A phenylalanine on the β-sheet of limonene-1,2-epoxide hydrolase, an enzyme from Actinomycetes, lies beneath both helices of a 64-residue starting minibinder. All structures and binding changes described here are a computational model's predictions, not observations.

Target: MTQSIQRPQWADPSSGAAKPVGADEALVLEFMEALSSNDADRLIDYFADDTMYQNMPLPAAYGRDDVHTTLAGLFTVLRIDKIDTFYIASRDGIVFTERVDLLTALPTGKSFELPVNGILHIQDGKITEWRDYFDLRNFEEAVDFALGG

Starting binder: MPKPLFNMSEDEVEEFIELIAELIEEALKRSYPSDDKSQKPFRKREKEILSQIKRQIYSQAKRR

Predicted complex (target, then binder):
């Protein structure tokens, strides 16, 4: 039986999971599902060669190799248990998401929910830009260690 | 090659924020019937999202 992620109180409980409109939104939702594989070698196939990934409280990774290194590094300290994307919309390849990530901090074994706004740019069926916006204090309190100091 | 945030002009940042505001409105409209629910919680959440995004962009643009 799959455990449900609790929705944020402000989210509409009647909407369920976000429903994509068009290929870019469908790709992003597929990518969000693939994130729970915790497998950077699998995930990097979604990225263009000329790309970037940034957790906005932290520095950016530029280029496919650095994105891979960043994702692989994240999976040594975090496990993504589930991502629940509640809202999605897009224009001209720029995709906005509102989601909650269910995460486990591997050093402590603590699980927590992290509200995230992710903005992805899609060109030719590949991610060329991915930035995640979230509250760093909320994250650091949940994992009991500092990411940004 | 994606443009680093520290290379974006203030006008480019504001145009991006305006686009995101439009996308948030579209995403929320897909989720809520306009006739059945107060929009006040959505407007508050929208403002909070945009404020956080703007702060984090400008923090990166000012690094160094």

The incumbent is the best design so far, and each mutant is built on it. Replacements and bare position numbers refer to the binder, and three-letter names to the target unless marked otherwise.

The first mutant combines K3E, F16L and R30Q. Positions 3 and 16 only graze the target, but binder Arg30 forms a salt bridge with Glu25, hydrogen-bonds to the Ile88 backbone and rests against Val21 and Ala89. In this binder, the replacements are predicted to impair binding severely. No reliable pose emerges. Losing the arginine is a plausible cause, since glutamine is shorter and uncharged.

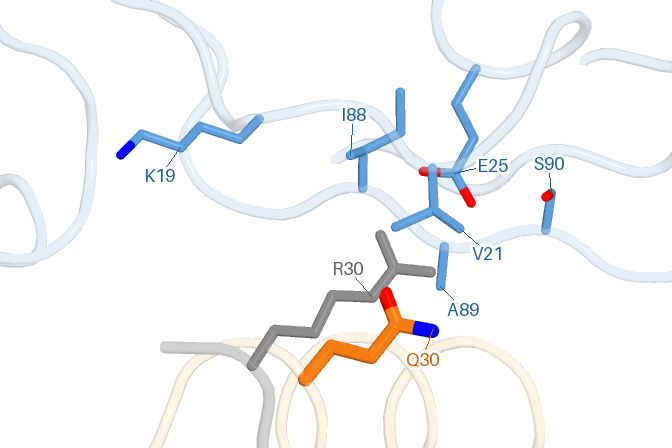
R30Q near Glu25 and Ile88, with the old side chain gray, the new one orange and target residues blue. Here and below, any dashes link polar atoms that lie close in one sampled model; some don't hold up in repeat predictions, and the text doesn't count them.

R30L replaces the same arginine, while Q60M removes a glutamine that hydrogen-bonds to Gln54 and the Met56 backbone. Predicted binding trails the incumbent's by far, again without a trustworthy pose. Neither hydrophobic side chain can supply the original polar bonds.

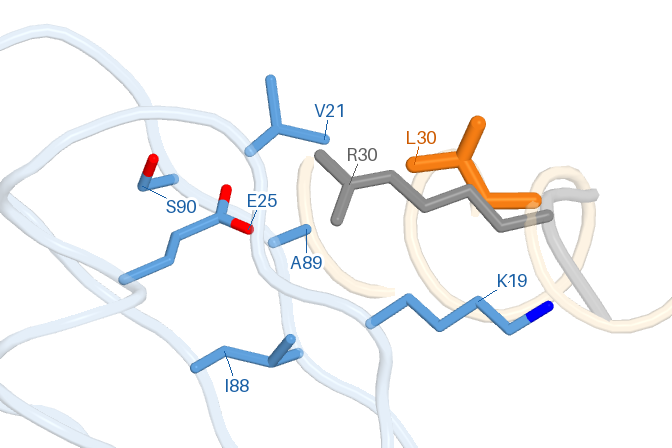
R30L near Val21, Glu25 and Ile88.

P2G replaces a proline lying against Asp50, Thr51, Met52 and Glu129, and I49M an isoleucine touching Phe96 and Asn117. Compared with the incumbent, this mutant shows a computed loss of affinity. Glycine only brushes Glu129, and methionine trades Phe96 for Glu98. The proline's ring may both supply contact and stiffen the binder's N-terminal loop.

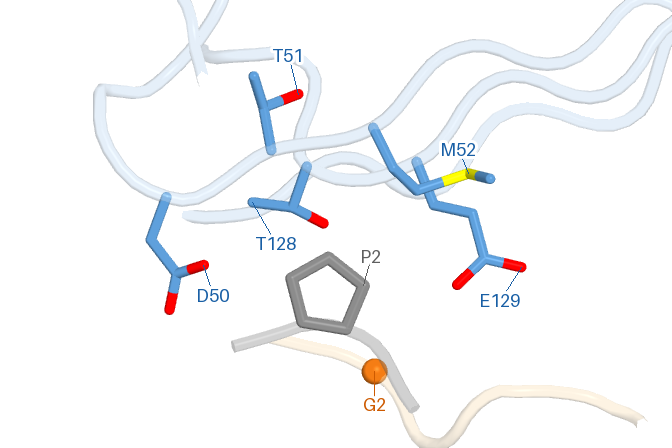
P2G near Asp50, Thr51, Met52 and Glu129.

The next mutant carries I20Q, I49N and Q56I. The old residues touch Ile119, Phe96 and Asn117, and Met56 and Tyr133, respectively, and the glutamine also bonds to the Phe134 backbone. With these introduced, modelled affinity falls. Position 20 still meets Ile119 and position 49 gains a hydrogen bond to Glu98, but the Phe96 contact and backbone bond disappear. Polar groups probably suit this greasy surface poorly.

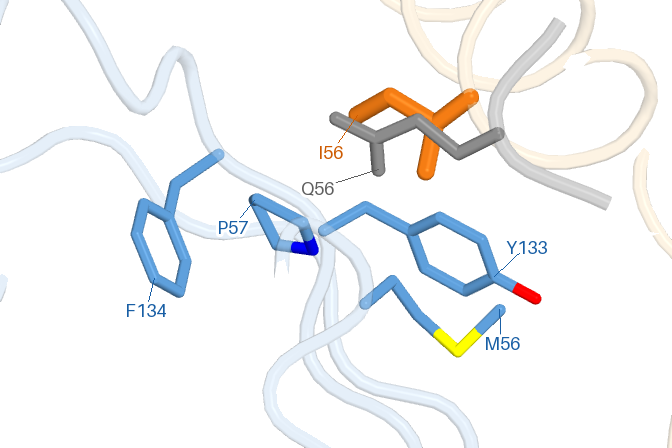
Q56I near Met56, Tyr133 and Phe134.

F16R replaces a phenylalanine skimming His121 and Tyr133, Y32G a tyrosine bonded to the Trp10 backbone, and P41K a proline with no lasting contact. Together they are predicted to improve binding, and this mutant becomes the incumbent. The arginine forms a salt bridge with Glu129, a plausible gain despite the like charge of nearby Arg131. Glycine loses the Trp10 bond and lysine makes no stable contact, though either could affect the binder's shape.

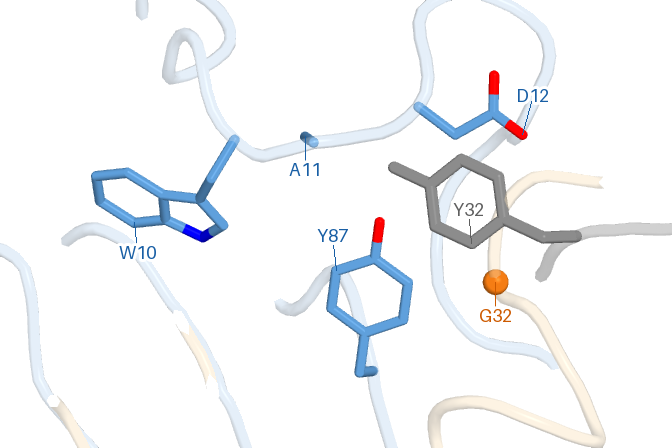
Y32G near Trp10, Asp12 and Tyr87.

E22G removes a salt bridge with Arg91, and S31Q lengthens a serine resting against Tyr87. Computed binding resembles the incumbent's, so neither is kept. Glycine loses contact, while glutamine retains Tyr87, reaches Ala18 and bonds to the Ile88 backbone. Gain and loss may cancel, or both may be minor.

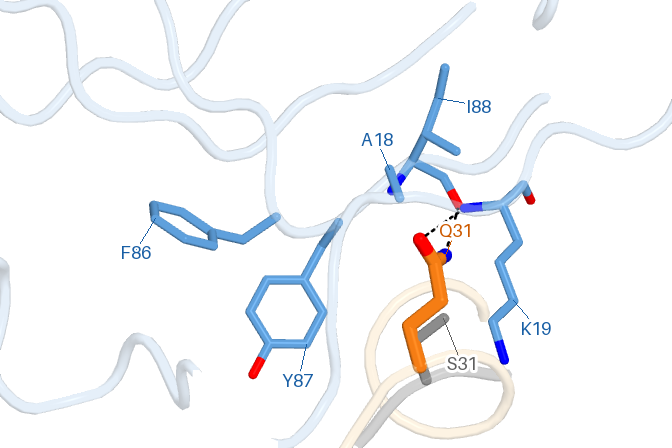
S31Q near Ala18, Tyr87 and Ile88.

L5A shortens a leucine lying against Arg131, and I49T alters the residue over Asn117. Relative to the incumbent, the mutant is expected to lose affinity. Threonine still meets Asn117, but alanine leaves Arg131 and merely grazes Tyr62. Reduced hydrophobic surface at either position could be responsible.

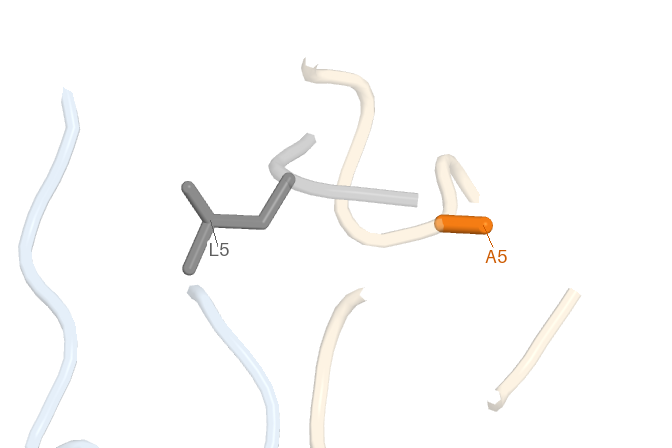
L5A, with the old binder laid onto the new pose and no target residue near enough to draw.

E22L, R30H and R63D replace the partners of Arg91 and Glu25, plus an arginine brushing Pro57. Predicted affinity drops sharply. Leucine still touches Arg91 without pairing charges, and the other two make no lasting contact. Because the Arg91 bridge was lost earlier without net cost, position 30 is the likelier culprit.

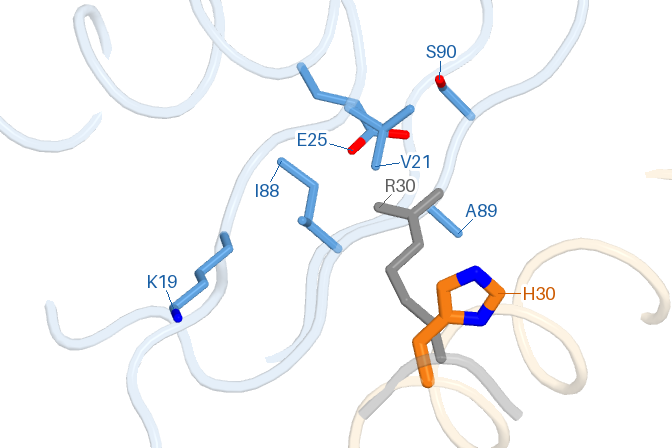
R30H near Val21, Glu25 and Ile88.

R16Y replaces the partner of Glu129, Q52V a glutamine against Phe134, and Q60S the glutamine bonded to Gln54 and Met56. The set has essentially no effect on modelled binding and is not retained. Tyrosine rests against His121 and hydrogen-bonds to it, perhaps compensating for the salt bridge. Valine loses contact, while serine preserves the Gln54 bond.

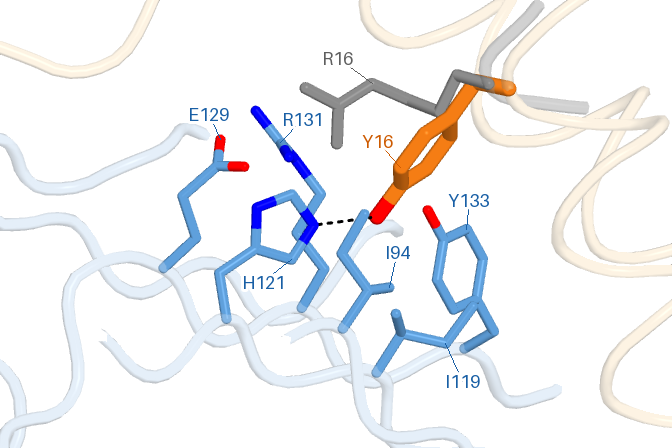
R16Y near His121, Glu129 and Arg131.

I20V, E26G and R63N alter residues that touch Ile119, touch Ala89 and brush Pro57, respectively. Predicted binding falls short of the incumbent's. Valine still meets Ile119, glycine hardly reaches Ala89, and asparagine makes no stable contact. Valine may fill its space less well, and glycine may loosen the first helix.

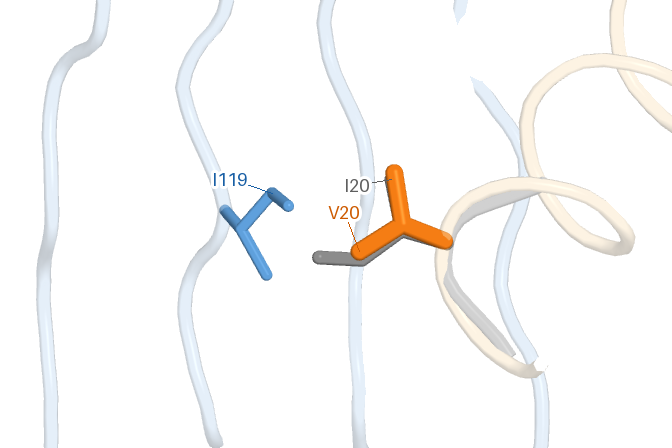
I20V beside Ile119.

L5W, R16K and I57V change the residues facing Arg131, Glu129 and Tyr133. Against the incumbent, this mutant shows a large computed loss of affinity. Tryptophan keeps the Arg131 contact, but lysine forms no salt bridge and valine only skims Met56 and Tyr133. Positive charge alone seems insufficient at position 16, though the thinner packing at 57 could matter as much.

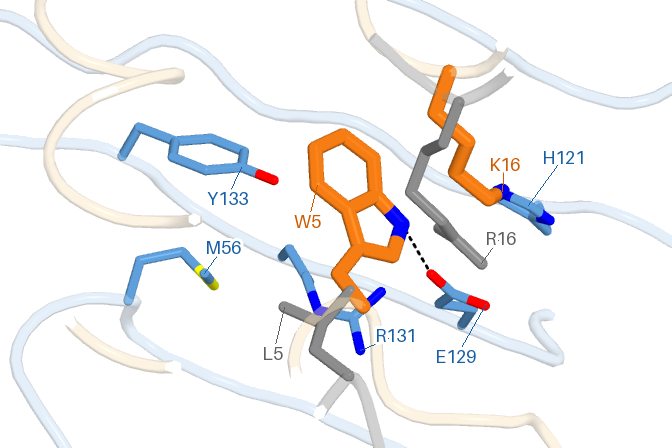
R16K and L5W near Met56, Glu129 and Arg131.

E26N and I49V replace residues touching Ala89 and Asn117. Modelled affinity holds steady, and the incumbent stays. Asparagine just grazes Ala89, suggesting that this contact matters little. Valine retains Asn117, probably because it shares isoleucine's branched, nonpolar character.

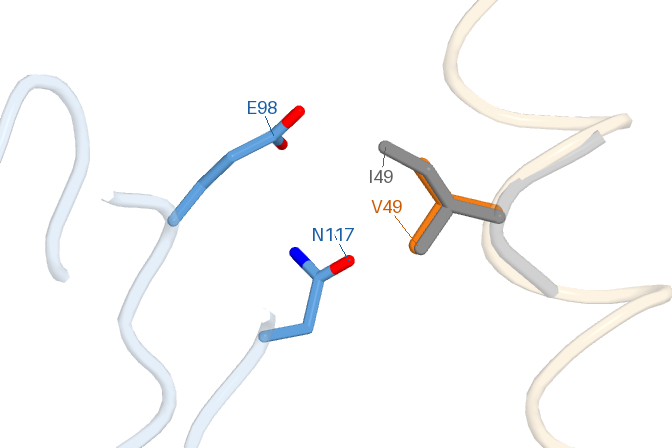
I49V near Glu98 and Asn117.

R16F, I24F and R45K alter the contacts with Glu129, Phe96 and Trp10. They are predicted to weaken binding greatly. Position 16 exchanges its salt bridge for contact with Ile119, while the other two keep their partners. The lost bridge may contribute, as may crowding by the larger ring at position 24.

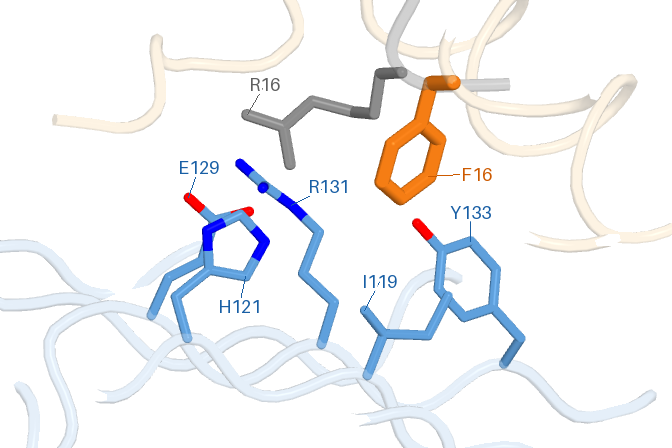
R16F near Ile119, His121 and Glu129.

P2H and L5D replace the N-terminal residues lying against Thr51, Met52 and Arg131. Computed binding lags far behind the incumbent's. Histidine makes no lasting contact, and aspartate brushes Tyr62 rather than pairing with Arg131. Although binder Phe6 now meets that arginine, the loop appears to need its original nonpolar anchors.

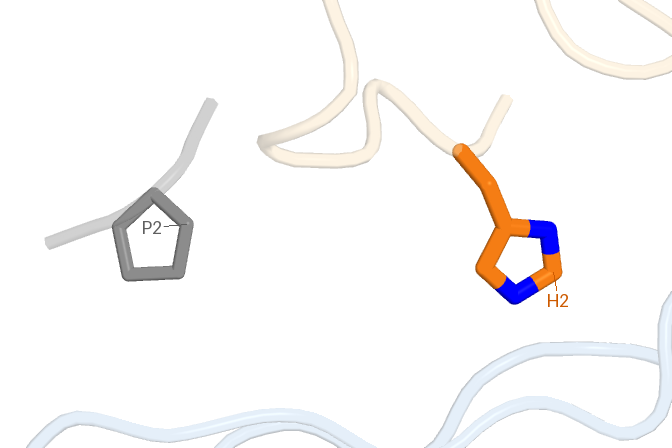
P2H, with the old binder laid onto the new pose and no target residue near enough to draw.

P2A replaces the proline against Thr51 and Met52, and R16E reverses the charge facing Glu129. The mutant has lower predicted affinity than the incumbent. Alanine touches Glu129 instead of the proline's partners, and the new glutamate sits near that same acid, where repulsion is likely.

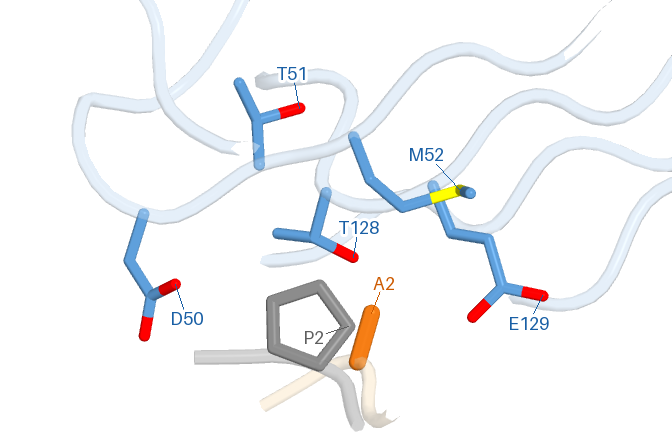
P2A near Thr51, Met52 and Glu129.

R45H and Q52E change residues resting against Trp10 and Phe134. Expected affinity stays level, and neither is carried forward. Histidine keeps Trp10 and hydrogen-bonds to Glu98. Glutamate loses Phe134, again suggesting that position 52 contributes little.

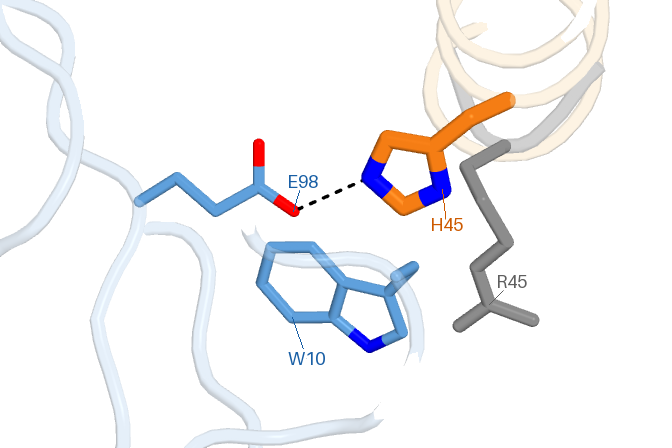
R45H near Trp10 and Glu98.

I20H, I24L and I57R replace isoleucines covering Ile119, Phe96 and Tyr133. In the model they badly impair binding, leaving no dependable pose. Putting polar or charged groups onto this hydrophobic surface is a likely cause, though the replacements cannot be judged separately.

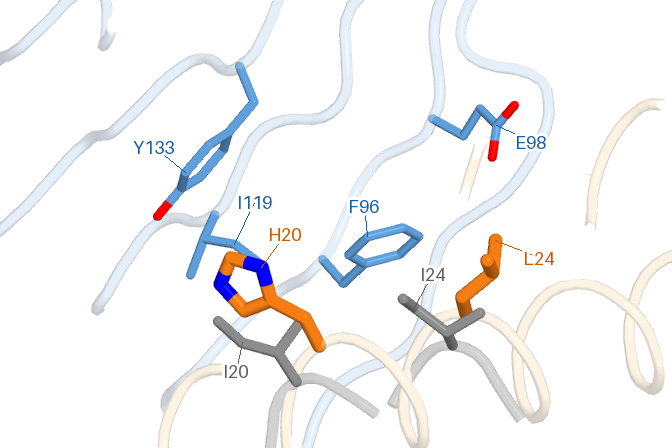
I20H and I24L near Phe96, Ile119 and Tyr133.

E22D shortens the partner of Arg91, and L28Y replaces a leucine that has no stable contact in the incumbent. Predicted binding surpasses the incumbent's, and both are carried forward. Aspartate preserves the salt bridge, while tyrosine lies against Tyr87 and hydrogen-bonds to Glu98. These added contacts make the tyrosine the more plausible contributor, though it is not tested alone.

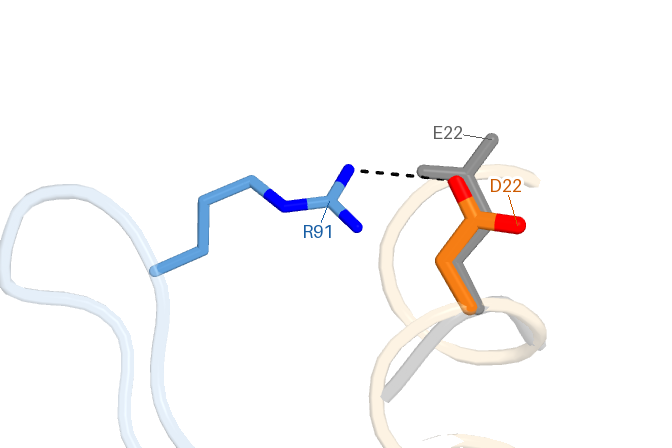
E22D beside Arg91.

P33I replaces a proline touching Asp12, and F42Y adds a hydroxyl to a ring resting against Tyr87. Compared with the incumbent, the mutant shows a computed gain in affinity and takes its place. Isoleucine makes no lasting contact, but tyrosine meets Trp10 and hydrogen-bonds to Tyr87. That pairing may explain the gain, although removing the proline could also reshape the loop.

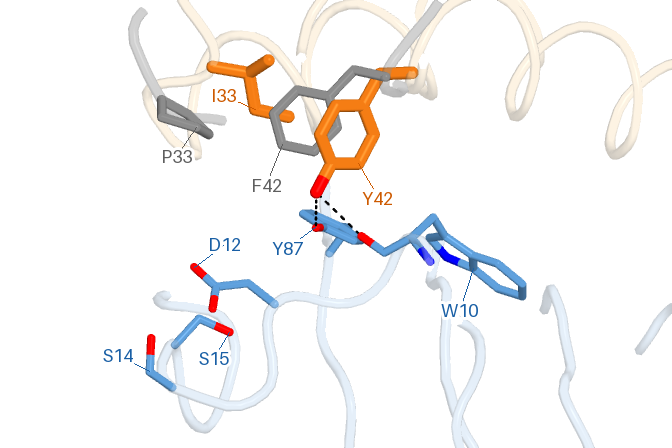
F42Y and P33I near Trp10, Asp12 and Tyr87.

This mutant is the best design overall, carrying F16R, E22D, L28Y, Y32G, P33I, P41K and F42Y. Its modelled interface is confident, and it is predicted to bind far better than the starting binder.

Final binder: MPKPLFNMSEDEVEERIELIADLIEEAYKRSGISDDKSQKKYRKREKEILSQIKRQIYSQAKRR

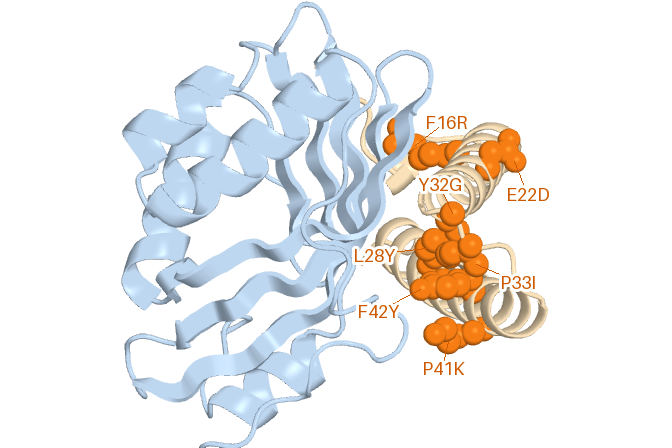
The final complex, with the target pale blue, the binder pale orange and the side chains that differ from the start as orange spheres.

The predictions favor a hydrophobic center with well-placed polar groups around it, though every inference rests on combined replacements. Isoleucines at binder positions 20, 24 and 57 cover Ile119, Phe96 and Tyr133, with the unvaried leucines at 19 and 23 alongside. Position 49 suits isoleucine or valine, and proline at 2 and leucine at 5 hold the N-terminal loop.

Around this center, the model prefers arginine at 30 for Glu25 and the Ile88 backbone, and at 16 either arginine for Glu129 or tyrosine for His121. Tyrosines at 28 and 42 offer both rings and hydrogen bonds to the patch formed by Trp10, Tyr87 and Glu98. An acid at 22 complements Arg91 but appears dispensable, and position 60 accommodates glutamine or serine bonded to Gln54. The changes to avoid are replacing the arginine at 30, altering the N-terminal anchors, resizing or adding polarity to the isoleucines at 20, 24 and 57, and placing an acid beside Glu129.